# Mutating a helical minibinder against the conjugal transfer protein TraD

The target, TraD from Xanthomonadaceae (possibly a single domain of it): MMTSLAKEQAKLLMAEKAEQRKQQREAAKARLKERSALFRSADAHRKIVLGGLTIAAGADDWDPAEIVGALLLVAEQLAQHPGKREHLRQKGIQHLEAREAERQAARS

The starting binder, an 84-residue miniprotein: SEDLERWLELLKPKLEEEVDEMLEENNGEVPEEAFREALNEFIEYVAMMLSKPEARKLLSQEEILEVQVRLVKEFIEVVEERSQ

A model of the two together, with the target as the first chain:
């Protein structure tokens, strides 16, 4: 049988752990709320969409100048050969579909 | 336009499904990595769906971009709303 002191110490430890978990949840909620406030403008949402597409293409760890340079190079090709726009879109669709198929397989 | 609003309604169930699944997997919490991952996957899904011929023939490029932006906004709002 645990002594009265040992029971009191166990209660204090459990209360401390419960308070730590509560503080961690409250901090996580505060970070989410702060992030939501930063993302309220339509301009911010557009940037999130574009960033997500860059990540989907695997270019999110490129040098920032390389991201811009790659887009400029493609834009030059599209200006010279407008018919390539459809080919570009199909390439993107195939990649996005392959990634979705991978996610669905991982969920099964 | 009517087509734009129709596509928003078509994609909203997937938005809610992804948010609910993320919350269920995390006991109602929203860890930063889970939020980022779920949002990125949703962005990819929306881009895939809006790139299909049936969307392309009904929506202008400007409308396609607007749908993407509005769905990201709603994703963030739904996460905030349901994580409380």
């Amino acid at each position: 049988m645990m002594t009265s002191l040992a029971k009191e110490q166990a209660k204090l430890l459990m209360a401390e752990k419960a308070e730590q978990r509560k503080q961690q949840r409250e901090a996580a909620k505060a970070r989410l709320k702060e992030r939501s406030a930063l993302f309220r403008s339509a301009d911010a949402h557009r940037k999130i969409v574009l960033g997500g597409l860059t990540i989907a293409a695997g270019a999110d760890d490129w040098d920032p100048a390389e991201i811009v340079g790659a887009l400029l190079l493609v834009a030059e090709q599209l200006a010279q050969h407008p018919g390539k726009r459809e080919h570009l879109r199909q390439k993107g669709i195939q990649h996005l579909e392959a990634r979705e198929a991978e996610r669905q397989a991982a969920r099964s | 336009s009517e087509d734009l609003e129709r596509w928003l309604e078509l994609l909203k169930p997937k938005l809610e499904e992804e948010v609910d699944e993320m919350l269920e997997e995390n006991n109602g919490e929203v860890p930063e990595e889970a939020f980022r991952e779920a949002l990125n996957e949703f962005i990819e899904y929306v881009a895939m769906m809006l790139s299909k011929p049936e969307a392309r023939k009904l929506l202008s490029q400007e409308e396609i971009l607007e749908v993407q932006v509005r769905l990201v906004k709603e994703f963030i709002e739904v996460v905030e709303e349901r994580s409380q």

The site was helical, with a hydrophobic stretch (target L32, F39, I48, V49, L53, I93 and L96) and a highly charged one (target E97, R99, E100, R103 and R107). Binder helices 2 and 4 covered the former, while helices 1 and 2 met the latter. All structures and binding outcomes described here were computed, and none was measured. Each mutant was made from, and compared with, the best design so far, called the template.

## S51A+V72F+S83R

Computed against the template, S51A+V72F+S83R was negative for binding. Binder S51 had rested against target I93, and V72, in helix 4, against target H45, I48 and V49; S83 only grazed target L32. The mutant could not be placed reliably, so its contacts were unknown. Phenylalanine may have been too bulky for the space valine filled.

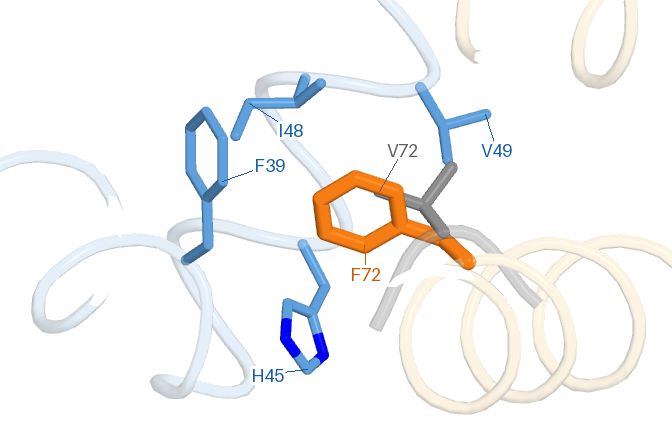
Binder V72F near target F39, H45, I48 and V49, with the old side chain in gray, the new one in orange and target residues in blue. Throughout, dashed lines are the polar contacts of just the one model drawn; only those that persist from model to model count as bonds in the text.

## K52Y+Q68Y+Q84Y

With K52Y+Q68Y+Q84Y installed, the binder was predicted to be inferior. Binder Q68 had lain against target V49, while the loop residues K52 and Q84 skimmed target E97 and K29, respectively. Again no dependable binding mode emerged, and no single tyrosine could be blamed.

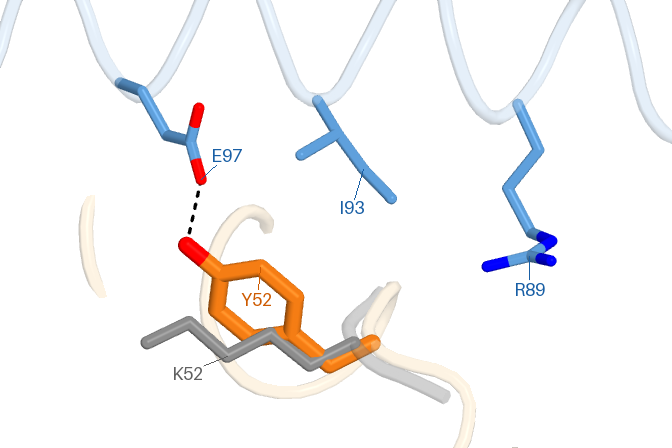
Binder K52Y near target R89, I93 and E97.

## E29Y+E32S+R56K

Given E29Y+E32S+R56K, expected binding was essentially unaltered, and the template was kept. Binder positions 29 and 32 lost their hold on target R25 and R35, and binder V30 left target L32. In helix 3, K56 gave up the arginine's salt bridge to target E86 but eased away from the like-charged target R89. These contacts were probably minor, or their changes offset each other.

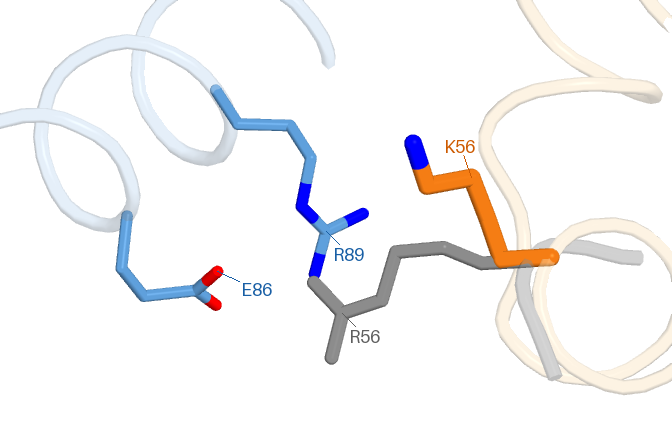
Binder R56K near target E86 and R89.

## E21Y

E21Y was computed to be positive for binding and became the template. In helix 1, binder E21 had formed a salt bridge with target R107; the tyrosine lay against that arginine instead. An aromatic ring can cover an arginine's aliphatic stem or flat guanidinium group, which may have been worth more than an exposed ion pair.

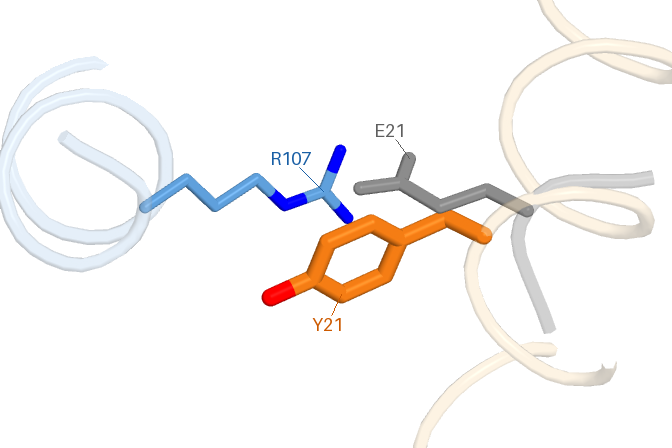
Binder E21Y beside target R107.

## A38S+E41D+K73L

A38S+E41D+K73L gave a binder predicted to be inferior. Binder position 38 made no lasting contact either way. Shortening binder E41 moved its salt bridge from target R107 to R103, and binder L73 kept the lysine's contact with target H45 while adding R40. New salt bridges appeared elsewhere, but binder I43 lost target G52 and binder V72 lost target V49, suggesting a looser hydrophobic center.

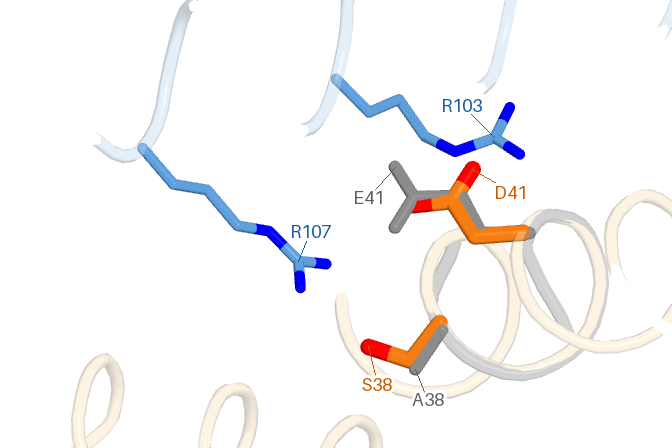
Binder E41D and A38S near target R103 and R107.

## E44L+A47K+R56E

Given E44L+A47K+R56E, the model expected diminished binding. Binder E44, in helix 2, had paired with target R99 and R103 while lying against A56 and L96; leucine contacted only target L53. Binder K47 brought a charge against the hydrophobic target V49, and E56 traded repulsion from target R89 for a salt bridge, but sat near the like-charged E86. The binder shifted, plausibly because it had lost an acidic anchor and gained an awkward charge.

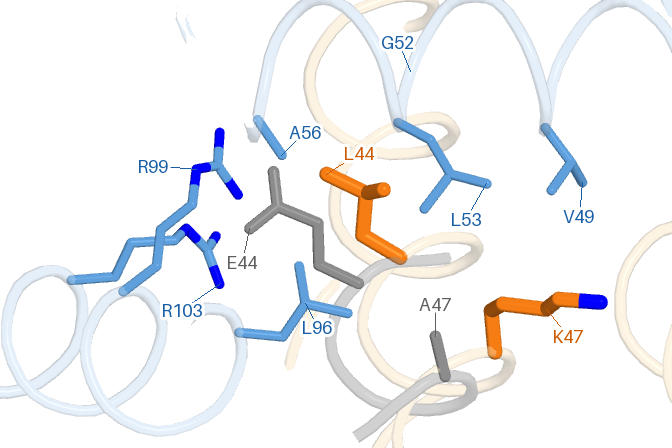
Binder E44L and A47K near target V49, G52, L53, A56, L96, R99 and R103.

## K14R+E41D+K52Y

Computed against the template, K14R+E41D+K52Y was strongly positive for binding, and all three mutations were carried forward. Binder R14 preserved the lysine's salt bridge to target E100, despite lying near target R103 and R107, and binder D41 again paired with target R103. Where lysine had scarcely reached the target, binder Y52 settled against target I93 and E97 and hydrogen-bonded to the latter. That added contact offered a plausible explanation, though no mutation was isolated. E41D and K52Y had both appeared in poorer mutants, showing how little a combination reveals about its members.

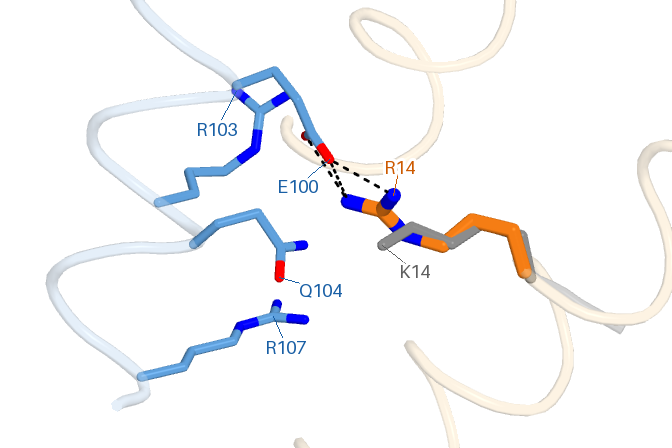
Binder K14R near target E100, R103, Q104 and R107.

## R14L+E18A+E32Q

With R14L+E18A+E32Q installed, the binder was predicted to be far inferior. Binder R14 and E18 had formed salt bridges with target E100 and R107, respectively, and neither nonpolar replacement held a contact. Binder Q32 merely brushed target R35. The binder changed position, suggesting that the charges on helix 1 had helped to orient it.

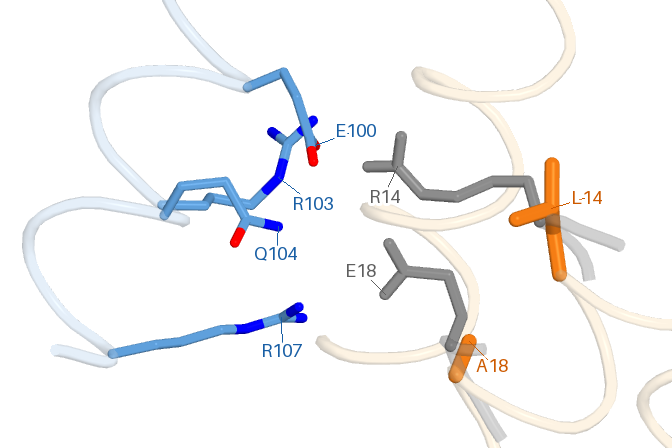
Binder R14L and E18A near target E100, R103, Q104 and R107.

## K73L

Given K73L alone, expected binding was greatly diminished. Both side chains lay against target H45, but the neighboring binder V72 lost target I48. As in the earlier mutant containing K73L, the branched leucine may have disturbed the seating of helix 4, although the contacts did not explain so large an effect.

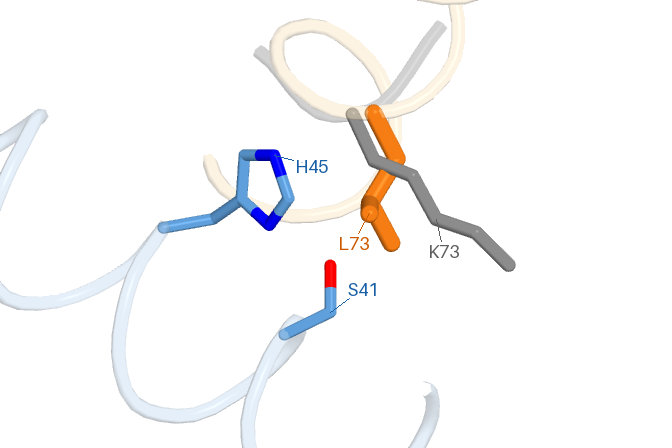
Binder K73L near target S41 and H45.

## R36A+Q68L+I76L

R36A+Q68L+I76L was computed to be positive for binding and became the template. Binder position 36 had no persistent target contact before or after. In helix 4, binder L68 and L76 kept their predecessors' partners, target V49 and F39, and leucine was a closer chemical match to valine than glutamine had been. Binder F35, N40 and V79 also gained contacts with target R35, I55 and L32, respectively. The interface appeared to fit more closely, but the credit could not be divided.

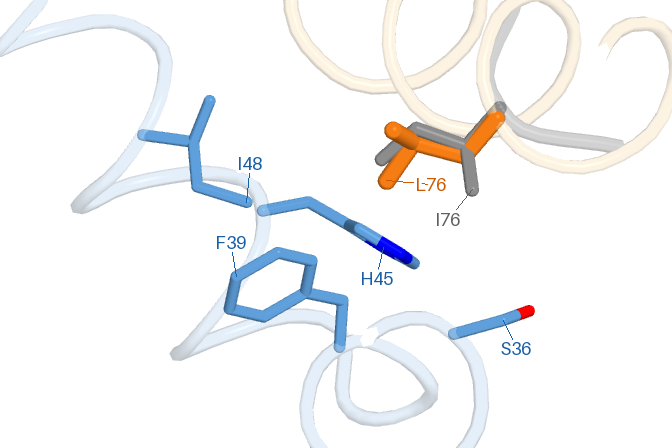
Binder I76L near target S36, F39, H45 and I48.

## E32D+E44T+V69A

With E32D+E44T+V69A installed, the predicted binder was much weaker. Binder D32 gained a salt bridge to target R35, but T44 replaced the glutamate's bridges to target R99 and R103 with a hydrogen bond to R103. Binder A69 kept target H45 and lost R46, and binder D41 lost its bridge to target R107. A peripheral ion pair apparently could not repay these losses.

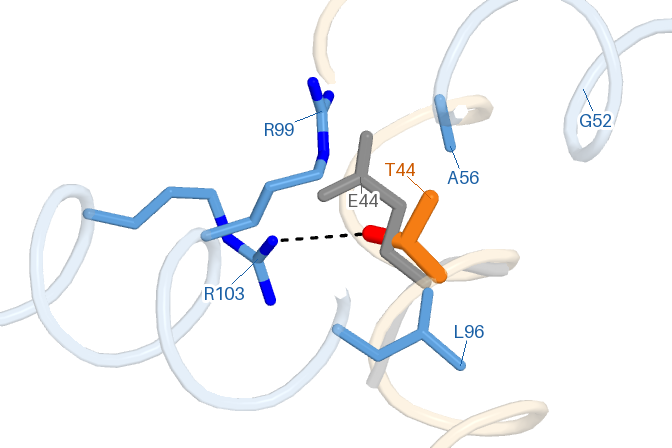
Binder E44T near target G52, A56, L96, R99 and R103.

## E44L+Y52F+V69R

Given E44L+Y52F+V69R, the model expected sharply diminished binding. Binder L44 fitted against target L53, A56, L96 and R99 but could not form salt bridges. Binder F52, lacking the hydroxyl, lost the hydrogen bond to target E97, while R69 left target R46, reached A42 and hydrogen-bonded to H45. Binder E18 and D41 took up target R103 and R99, respectively, yet these pairings seemed poor substitutes.

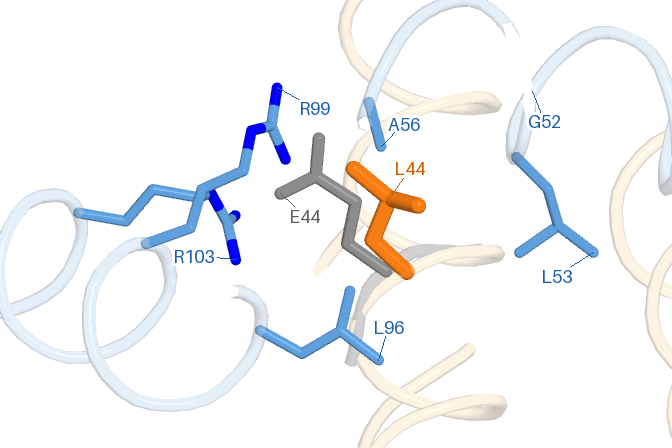
Binder E44L near target G52, L53, A56, L96, R99 and R103.

## Y21I+E44G+L65I

Computed against the template, Y21I+E44G+L65I was strongly negative for binding. Binder I21 still met target R107, though without a ring, and binder position 65 stayed marginal, near target R46. Binder G44 lost the glutamate's salt bridges and retained only a faint contact with target L96. Glycine also tends to destabilize helices, making it the likeliest contributor.

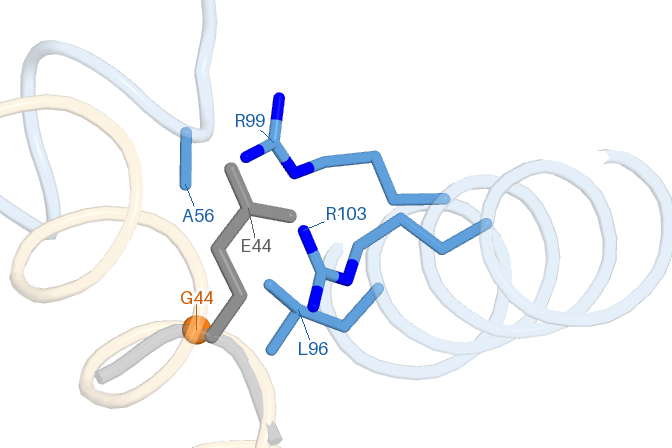
Binder E44G near target A56, L96, R99 and R103.

## Q84R

With Q84R installed, the binder was predicted to be about equivalent, and the template was kept. The binder's terminal glutamine had only grazed target K29, and arginine found no regular partner. Binder F35 and V79 lost target R35 and L32, respectively, suggesting that this edge contributed little.

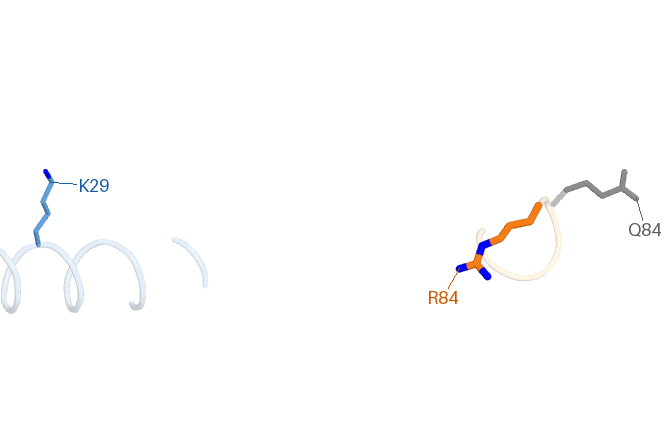
Binder Q84R near target K29.

## R14H+E44D+V79W

Given R14H+E44D+V79W, expected binding was greatly diminished. Binder H14 lost the salt bridge to target E100, while W79 met target L32 as valine had. Binder D44 kept its bridges to target R99 and R103, but no longer lay against A56 or R99, and binder D41 lost its bridge to target R107. Glutamate's length may have mattered alongside its charge, although the other mutations could also account for the decline.

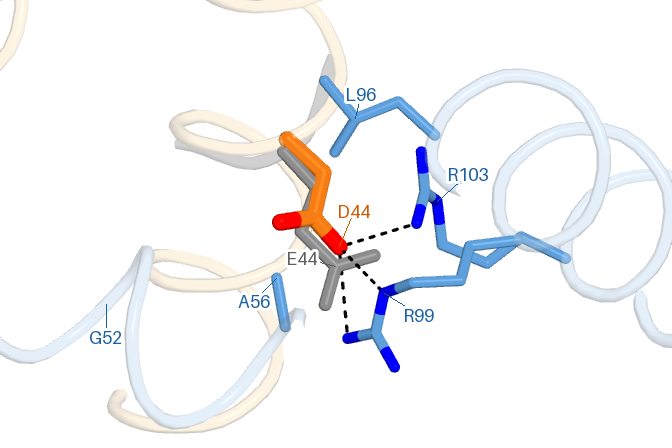
Binder E44D near target G52, A56, L96, R99 and R103.

## E18L+I43V+S51Y

E18L+I43V+S51Y was computed to be strongly negative for binding. Binder E18 had paired with target R107, I43 had nestled against target I48, G52 and L53, and S51 had touched target I93. The mutant's placement was too uncertain to interpret. A lost charge, an underfilled hydrophobic patch and crowding at position 51 were all possible causes.

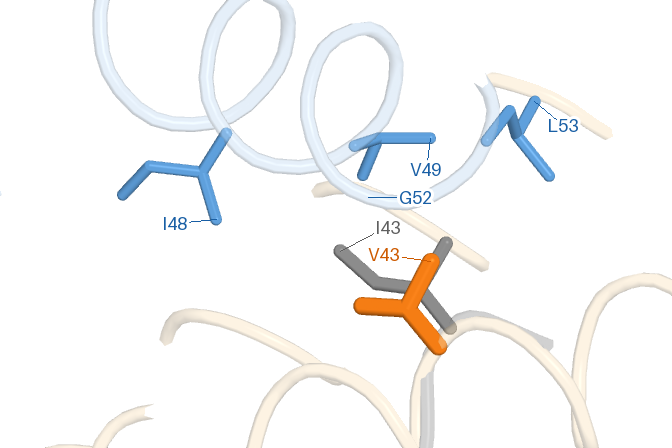
Binder I43V near target I48, V49, G52 and L53.

## Y21E+K73E+L76I

With Y21E+K73E+L76I installed, the binder was predicted to be far inferior. Binder E21 regained its salt bridge to target R107, but binder D41 lost its bridges to target R103 and R107, perhaps through competition between the acids. Binder E73 still met target H45, and I76 touched target S36 and F39. The result agreed with the earlier preferences for Y21 and K73 without isolating either.

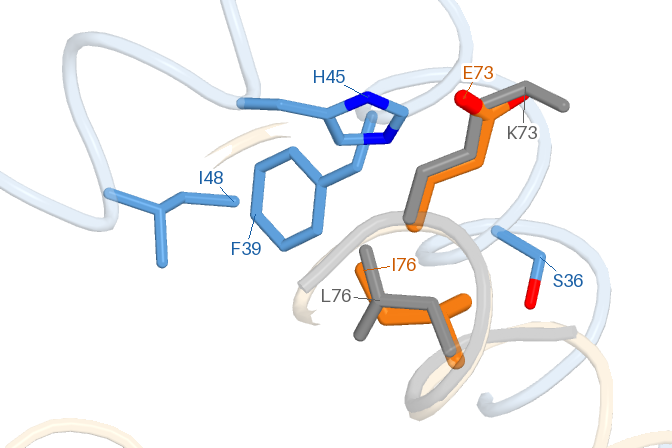
Binder L76I and K73E near target S36, F39, H45 and I48.

## The resulting design

The best design carried K14R+E21Y+R36A+E41D+K52Y+Q68L+I76L. It was predicted to bind far better than the starting binder, with a confidently modelled interface.

Its sequence: SEDLERWLELLKPRLEEEVDYMLEENNGEVPEEAFAEALNDFIEYVAMMLSYPEARKLLSQEEILEVLVRLVKEFLEVVEERSQ

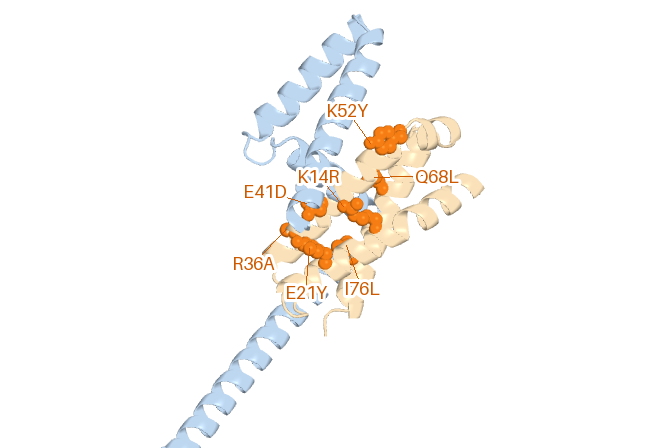
The final complex, with the target in pale blue, the binder in pale orange and side chains that differ from the start as orange spheres.

## What the predictions favored against TraD

At the charged stretch, the predictions favored binder acids at 18, 41 and 44 facing target R99, R103 and R107, with a long basic residue at 14 for target E100. Glutamate at binder position 44 supplied both charge and reach, and every mutant replacing it fared worse, though always alongside other mutations. Tyrosine was preferred to glutamate at 21, against target R107, and belonged to the best combination at 52, where it hydrogen-bonded to target E97.

On the hydrophobic stretch, the predictions favored medium-sized nonpolar side chains: binder I43, L68 and V72 over target I48, V49 and L53, M48 against target L96, and L76 against target F39. Lysine was best retained at binder position 73, beside target H45, whereas positions 29, 32, 56 and 84 appeared tolerant. The changes to avoid were leucine at 73 and, on the less direct evidence of combined mutants, removing the charges at 14, 18 or 44 or placing bulky aromatics at 51, 68 or 72.